The binding site on this bacterial DUF971 domain-containing protein poses a mixed chemical problem. Nonpolar and aromatic side chains lie among acidic and basic ones, spread over strands, loops and short helices, so a binder has to cover greasy surface without stranding the nearby charges.

Target sequence: MPTRPVDLKKADEQTLQIDWEDGETSFYPLAFLRRRCPCASCEEARHAKTASNPFRVLQPHEIITDQVTVVRAEVVGRYALHFDWSDGHHEGIYTFDFLRELAQEEVCRKLKEEREQTKG

Starting design, a 94-residue helical minibinder: MSDEEELEKMLESLAEAFKRKGGKEGEEFKEKAKEFVKEVLKKYPSALEAIKALDRFFERFEDYGDEEFEDEAYDMEYELFKFLERYYRRRRRR

Predicted structure:
């Protein structure tokens, strides 16, 4: 089964760091995580963005700024994280498998590379 | 098959694994699991709360088995988590 986190921390004001049991470290921009929230409402909103109407106006709850932060994080069971977000969103449950998949996306990989170069 | 029946069958599979380890703990787990099934789908208004309850339920039994059982329990708990998430997702989309 998937590895589990051994530590969670804010690497900076807008970056979550997860240290994993297998020795890997992942970095995630908080706005990226928020935009990838797996809850039904967020998936529905992302699906609506694929509509063919080019003049669609985003609803207030669909606007996720780059400044969004995590107010609270908790481990749920042995398999997921839950976040309370600064925009009031609190429905997403991010499994460790999902978080490890997200870590492979370009934005997270580049962030990890940048931070590892700086730390030396 | 109803959601309650499916959930009960998943937990019964784990209870049988407890019984293969040769203890009364399997019977206790089975009885507590039936109570949990009845409670979880009625009592908790959201997937998050139900999943937290699932975690607390499994914590009560974490010392009952050996390492091989712990792997089976983890796999079952993860399947139950996915079940609960789907259950609450369907109710939300009504």
């Amino acid at each position: 089964m998937p590895t589990r986190p051994v530590d969670l921390k804010k690497a900076d004001e807008q970056t979550l760091q997860i240290d994993w049991e297998d020795g890997e470290t992942s970095f995630y921009p908080l706005a990226f995580l928020r935009r990838r929230c797996p809850c039904a409402s967020c998936e529905e909103a992302r699906h609506a963005k694929t509509a063919s109407n080019p003049f669609r106006v985003l609803q207030p709850h669909e606007i996720i700024t780059d400044q969004v932060t995590v107010v609270r994080a908790e481990v749920v069971g042995r398999y997921a994280l839950h976040f309370d977000w600064s925009d009031g969103h609190h429905e997403g449950i991010y499994t460790f498998d999902f978080l490890r998949e997200l870590a492979q996306e370009e934005v997270c990989r580049k962030l990890k590379e940048e931070r590892e170069q700086t730390k030396g | 098959m109803s959601d309650e029946e499916e959930l009960e069958k998943m937990l019964e599979s784990l209870a049988e694994a407890f019984k293969r380890k040769g203890g009364k703990e399997g019977e206790e787990f089975k009885e507590k699991a039936k109570e949990f099934v009845k409670e979880v789908l009625k009592k908790y208004p959201s997937a998050l709360e139900a999943i937290k309850a699932l975690d607390r339920f499994f914590e009560r039994f974490e010392d009952y088995g050996d390492e091989e059982f712990e792997d089976e329990a983890y796999d079952m708990e993860y399947e139950l988590f996915k079940f609960l998430e789907r259950y609450y997702r369907r109710r939300r989309r009504r």

All structures here are computed, as is every verdict on whether a mutation strengthens, weakens or maintains binding. The binder faces the target with helices 3 and 4. Each step mutates the incumbent, the best design up to that point, and is compared with it.

Step 1 makes L54V+D55G+E77Q+F81L. In helix 3, Leu54 grazes target Tyr79 and Asp55 rests against target Gly77. In helix 4, Glu77 pairs with target Arg78 and touches Tyr79, while Phe81 covers target Tyr79, Ile93 and Thr95. The set is predicted to impair binding and yields no reliable complex. Lost charge, smaller nonpolar side chains or a helix-loosening glycine could each contribute.

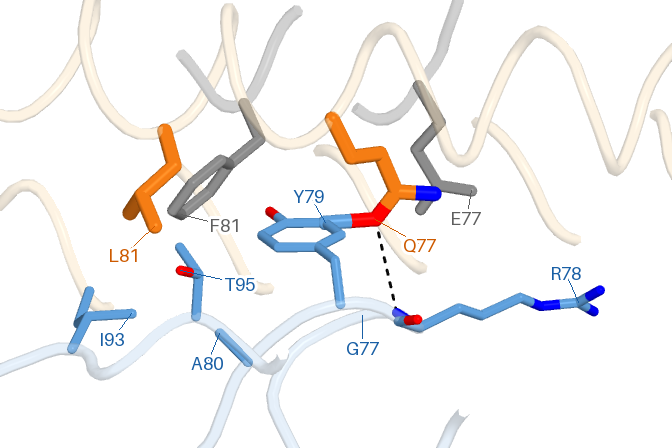
F81L and E77Q near target Arg78, Tyr79, Ile93 and Thr95, with old side chains gray, new ones orange and target residues blue. The close-ups each come from a single predicted structure, whose polar contacts are dashed; the text counts only contacts that most of the models share.

Step 2, D55T+E70Q+E77A+E85D, again alters Asp55 and Glu77, along with Glu70 and Glu85, which lightly touch target Arg78 and Ile93 respectively. It is expected to hurt, and the binder's placement becomes uncertain. Removing acidic groups around Arg78 is one possible cause.

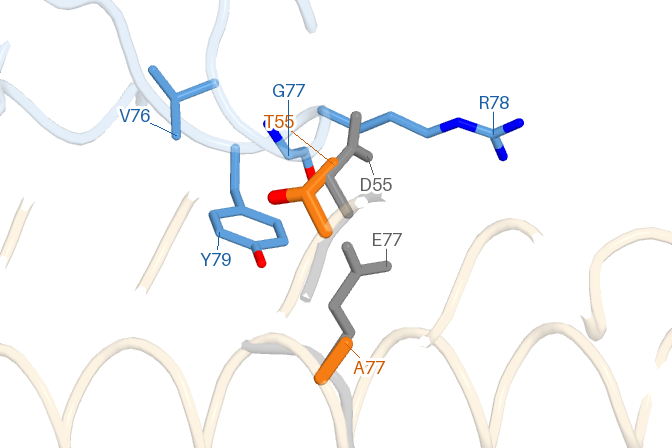
D55T and E77A beside target Val76, Gly77, Arg78 and Tyr79.

In step 3, I51S+K52M+L54F+E77D, the helix 3 residues Ile51 and Lys52 change alongside Leu54 and Glu77. Ile51 lies against target Val76 and Tyr79, and Lys52 forms a salt bridge with target Glu74. The combination is predicted to impair binding, with no dependable docking. Serine may leave nonpolar surface uncovered and aspartate may fall short of Arg78, but neither effect is isolated.

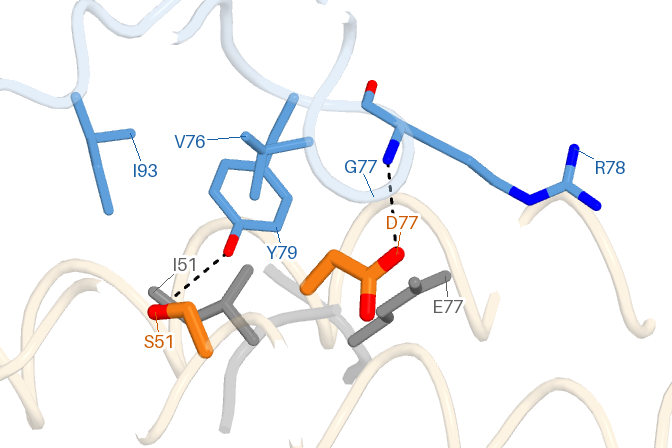
E77D and I51S near target Val76, Arg78, Tyr79 and Ile93.

Step 4 introduces S46T+K52M+E70K+R91L. Lys52 holds the bridge to target Glu74 and Glu70 brushes target Arg78, whereas loop residue Ser46 and helix 4 residue Arg91 make no lasting contact. This set is predicted to improve binding, and all four mutations are carried forward.

Met52 now lies against target Val76 and His82, while Thr46, Lys70 and Leu91 stay clear of the target. Farther along helix 4, Arg89 gains a hydrogen bond to the backbone of target Pro38, and Arg92 switches its salt bridge from target Glu91 to Glu44. Trading an exposed ion pair for nonpolar contact may be favorable, but methionine cannot take sole credit, and it also appears in step 3.

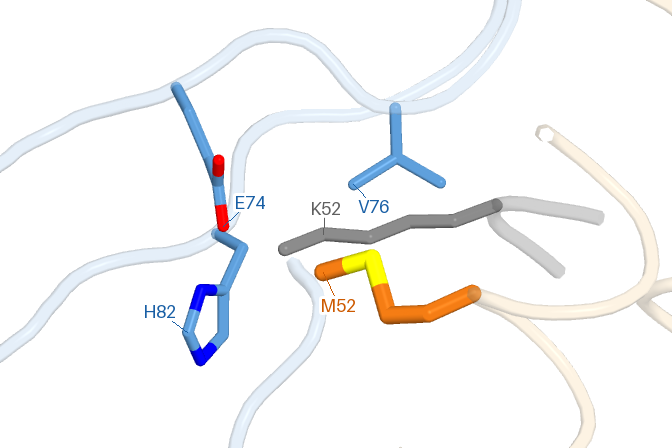
K52M with target Glu74, Val76 and His82.

Step 5 tests E77L+Y78W+R89K+R92I, all in helix 4. Glu77 and Tyr78 flank target Tyr79, and Tyr78 hydrogen-bonds to target Asp97. Arg89 engages target Pro38, Ala40 and Glu43, while Arg92 engages target Ala40, Ser41 and Glu44. The variant is expected to hurt badly and has no credible bound arrangement. The likely cost is shared among the lost tyrosine hydroxyl, acid and guanidinium groups.

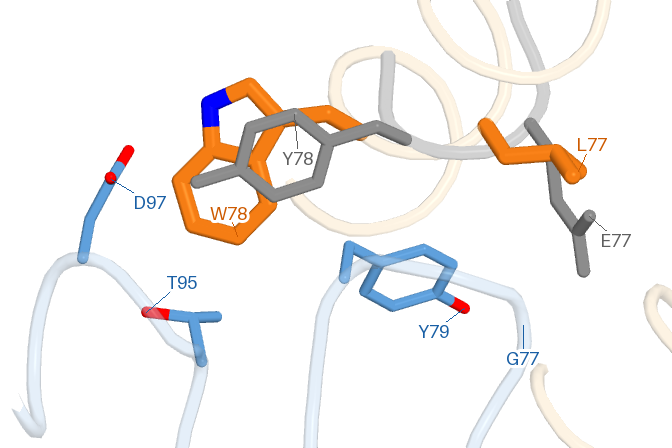
Y78W and E77L, overlaid on the earlier design's pose, near target Tyr79, Thr95 and Asp97.

Step 6 is Y74F+D75T+E77R+R89A. In helix 4, Tyr74 leans on target Arg78 and Asp75 skims target Met1, while Glu77 and Arg89 sit as before. Together these mutations are predicted to impair binding severely, and the complex is unresolved. Arg77 would bring a positive charge close to target Arg78, and Ala89 could not keep arginine's polar bonds.

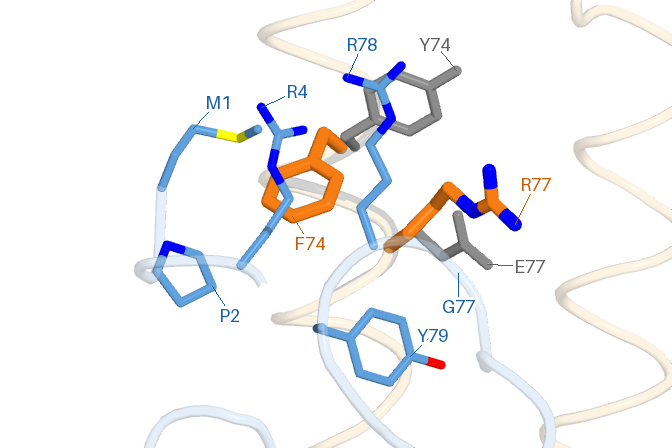
Y74F and E77R, overlaid on the earlier design's pose, near target Met1, Arg78 and Tyr79.

Step 7 makes R89Y alone, replacing the arginine that hydrogen-bonds to target Pro38, touches Ala40 and pairs with Glu43. It is expected to hurt greatly, leaving no trustworthy model of the complex. Arginine probably suits this spot because its flexible, charged side chain can serve both a backbone carbonyl and a carboxylate, which a neutral, stiff tyrosine cannot readily do.

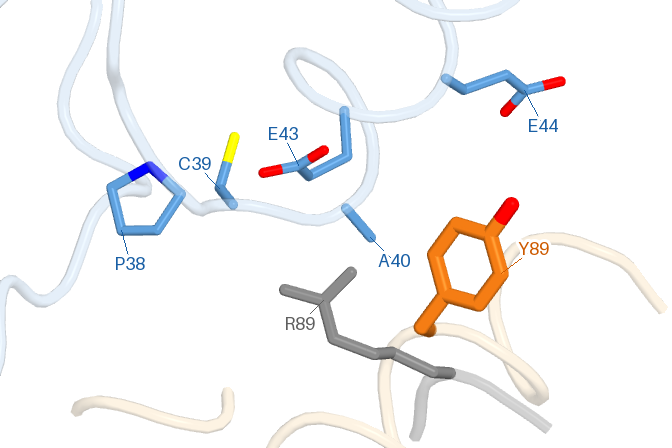
R89Y beside target Pro38, Ala40, Glu43 and Glu44.

Step 8, Y74W+D75F+E77I+R89Q, revisits the binder positions facing target Arg78, Met1, Tyr79 and the Pro38 to Glu43 stretch. It is predicted to impair binding sharply, and no placement is convincing. Glutamine can donate hydrogen bonds but cannot form the salt bridge, and the new rings may also crowd the interface.

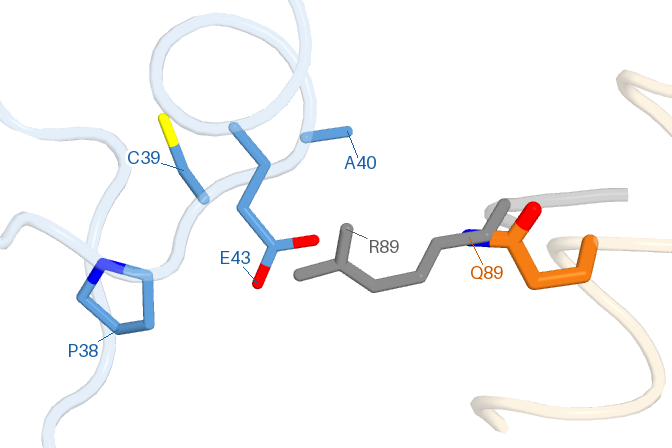
R89Q, overlaid on the earlier design's pose, near target Pro38, Ala40 and Glu43.

Step 9 makes L48Y in helix 3, where leucine contacts target His82, His90 and Ile93. The mutation is predicted to improve binding greatly and joins the incumbent. Tyr48 keeps both histidines as neighbors and reaches target Glu91 in place of Ile93. Elsewhere, binder Asp55 gains contact with target Val76, Tyr74 with target Gly77, and Asp71 forms a salt bridge to target Arg78. A flat ring with a polar tip plausibly fits this histidine-lined surface better than leucine, and the distant gains suggest that the whole binder seats more snugly.

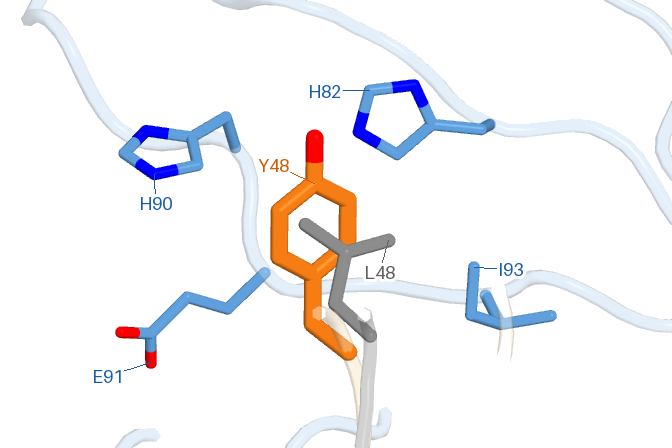
L48Y with target His82, His90, Glu91 and Ile93.

Step 10 makes A47Q at the neighboring helix 3 position, where alanine has no persistent target contact. It is expected to hurt. Gln47 only grazes target Ala40, while binder Arg89 loses both its contact with Ala40 and its hydrogen bond to target Pro38. The longer side chain may intrude on space that the arginine needs.

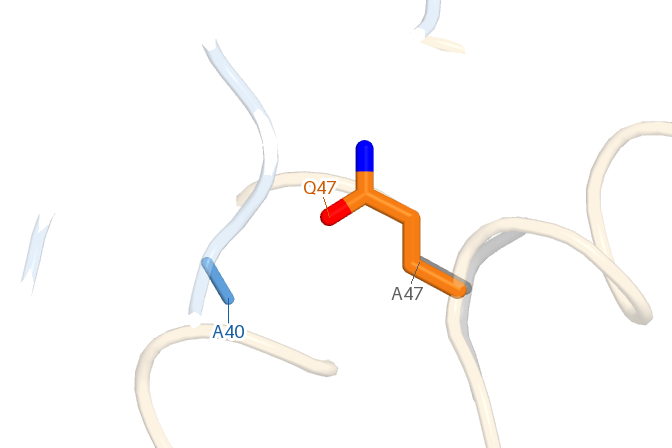
A47Q near target Ala40.

In step 11, E77Y replaces the glutamate lying against target Tyr79. This is predicted to impair binding heavily, and the docking becomes unreliable. The Tyr79 contact alone does not explain so large an effect. A ring may be too bulky here, or the negative charge may matter near target Arg78, although the incumbent shows no salt bridge from Glu77.

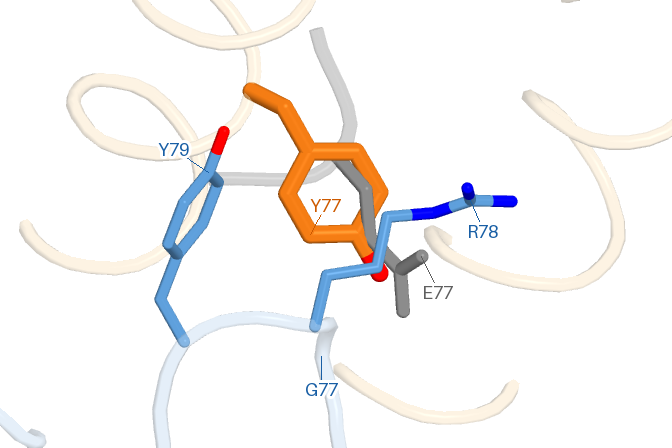
E77Y beside target Gly77, Arg78 and Tyr79.

Step 12 repeats R89Y with Tyr48 now present and Arg89 still engaging target Pro38, Ala40 and Glu43. It is again expected to hurt, though less than in step 7. The complex can still be modelled, but Tyr89 makes no sustained contact. The improved interface may cushion the loss of the arginine.

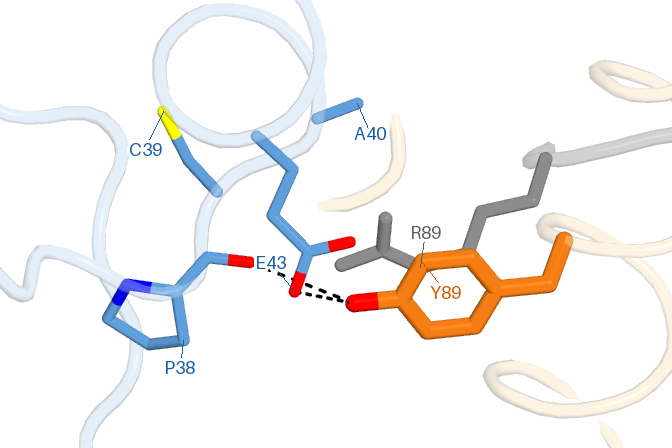
R89Y near target Pro38, Cys39, Ala40 and Glu43.

Step 13 combines Y48N+Y74D+F81K+R89F. Tyr48 sits on the target histidines and Glu91, Tyr74 on target Gly77 and Arg78, and Phe81 on target Tyr79, Ile93 and Thr95, with Arg89 as before. The set is predicted to impair binding drastically and gives no clear bound position. It probably strips away aromatic packing while also removing the bridge to target Glu43.

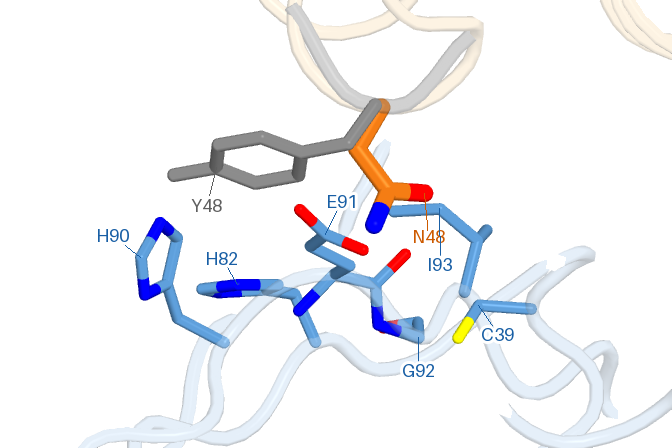
Y48N, overlaid on the earlier design's pose, near target His82, His90, Glu91 and Ile93.

Step 14, Y48E+D55Y+Y74S+E77K, changes the same two tyrosines and Glu77, together with Asp55, which touches target Val76 and hydrogen-bonds to the Gly77 backbone. It is expected to hurt considerably, and the binding geometry is undetermined. Like charges may contribute, since Glu48 would approach target Glu91 and Lys77 would approach target Arg78.

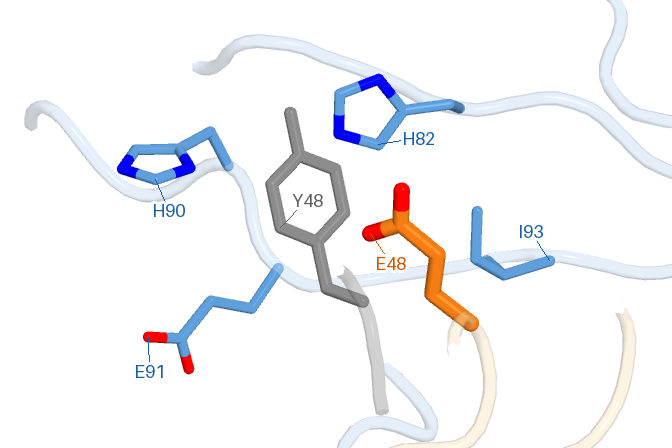
Y48E among target His82, His90, Glu91 and Ile93.

Step 15 makes R92A, shortening the arginine that lies along target Ala40 and Ser41 and pairs with Glu44. The mutation is predicted to impair binding. The binder remains docked, but Ala92 does not reach the target. Length and positive charge both appear useful at this end of helix 4.

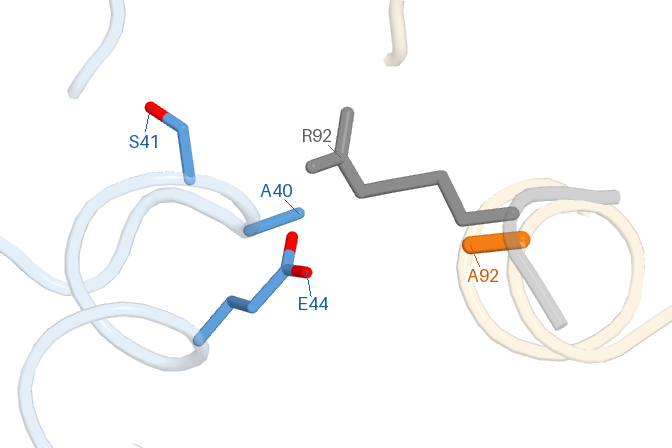
R92A with target Ala40, Ser41 and Glu44.

Step 16 makes F81N, at the ring covering target Tyr79, Ile93 and Thr95. It is expected to hurt severely, and no reliable complex emerges. A small polar amide probably cannot fill or shield this largely nonpolar patch, a reading consistent with the earlier sets containing Leu81 or Lys81.

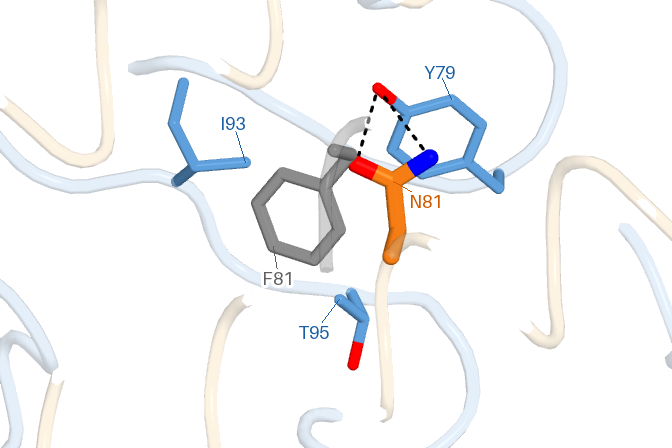
F81N facing target Tyr79, Ile93 and Thr95.

Step 17 is D71E+D75G+Y78N+R92W. Asp71 pairs with target Arg78, Asp75 brushes target Met1, Tyr78 rests against target Tyr79, and Arg92 bridges to target Glu44. The set is predicted to impair binding strongly, leaving the placement in doubt. Losing the ring and the arginine may both count, and glycine could loosen helix 4.

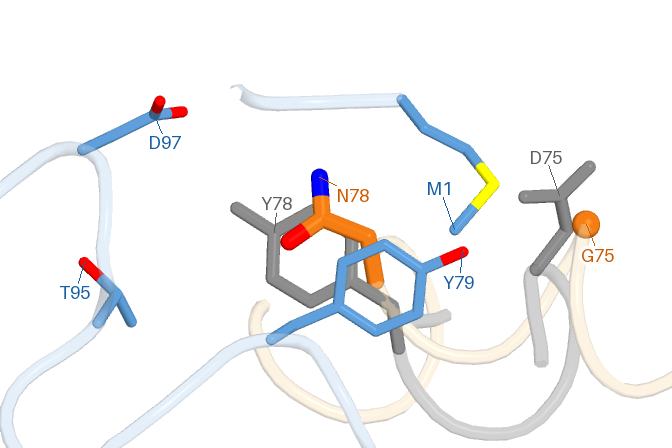
Y78N and D75G near target Met1, Tyr79, Thr95 and Asp97.

Step 18 applies F18I+Y48L+I51A+R92A. Phe18, in helix 1, has no regular target contact, Ile51 now touches target Ile93, and Tyr48 and Arg92 keep their partners. The variant is expected to hurt substantially and cannot be placed reliably. It reverses step 9 and repeats step 15, so the contributions of F18I and I51A remain unknown.

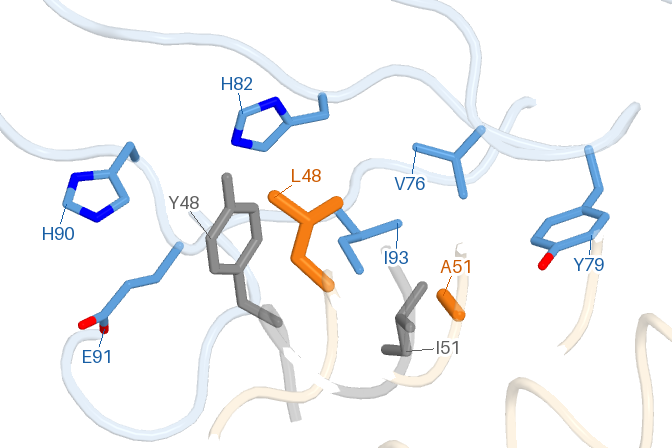
Y48L and I51A near target Val76, His82, His90 and Ile93.

Step 19 makes E77F, again replacing the glutamate against target Tyr79. It is predicted to impair binding markedly, with no dependable docking. Because phenylalanine fares like tyrosine, the hydroxyl is unlikely to be the problem in step 11. Ring bulk and lost charge both remain possible causes.

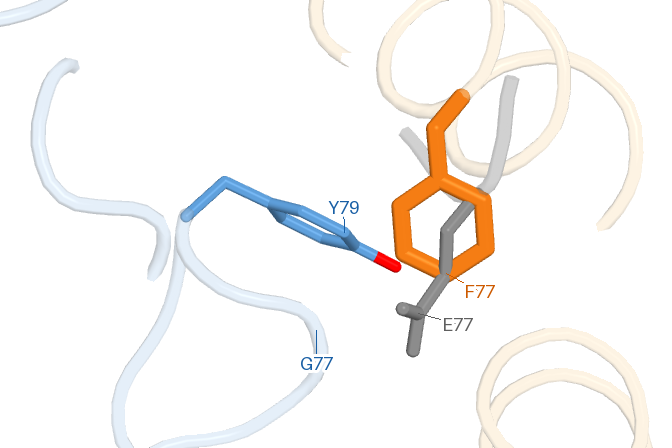
E77F beside target Gly77 and Tyr79.

The best design overall is that of step 9, carrying S46T+L48Y+K52M+E70K+R91L. These mutations are predicted to improve binding greatly over the start, and the modelled interface is well defined.

Final sequence: MSDEEELEKMLESLAEAFKRKGGKEGEEFKEKAKEFVKEVLKKYPTAYEAIMALDRFFERFEDYGDEEFKDEAYDMEYELFKFLERYYRRLRRR

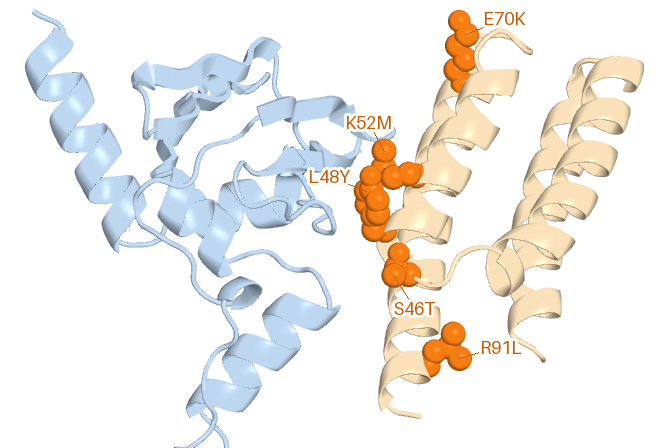
The whole final complex, with the target pale blue, the binder pale orange and side chains that differ from the start as orange spheres.

The predictions favor a binder with aromatic packing supported by well-placed charges. Single mutations give the firmest guidance: tyrosine at 48 against target His82 and His90, phenylalanine at 81 over target Tyr79, Ile93 and Thr95, and glutamate at 77 beside Tyr79. They also favor arginines at 89 and 92, reaching target Glu43 and Glu44, and a small residue at 47 that leaves Arg89 room.

Support is less direct for the binder's nonpolar Ile51 and Met52 against target Ile93 and Val76, its Tyr74 and Tyr78 along target Arg78 and Tyr79, and its Asp55 and Asp71 at the target Gly77 backbone and Arg78. These are either mutated only in groups or selected as part of one. The changes to avoid, on the computed evidence, are aromatic rings at 77 or 89, a small polar residue at 81, a longer side chain such as glutamine at 47, and truncation of Arg92.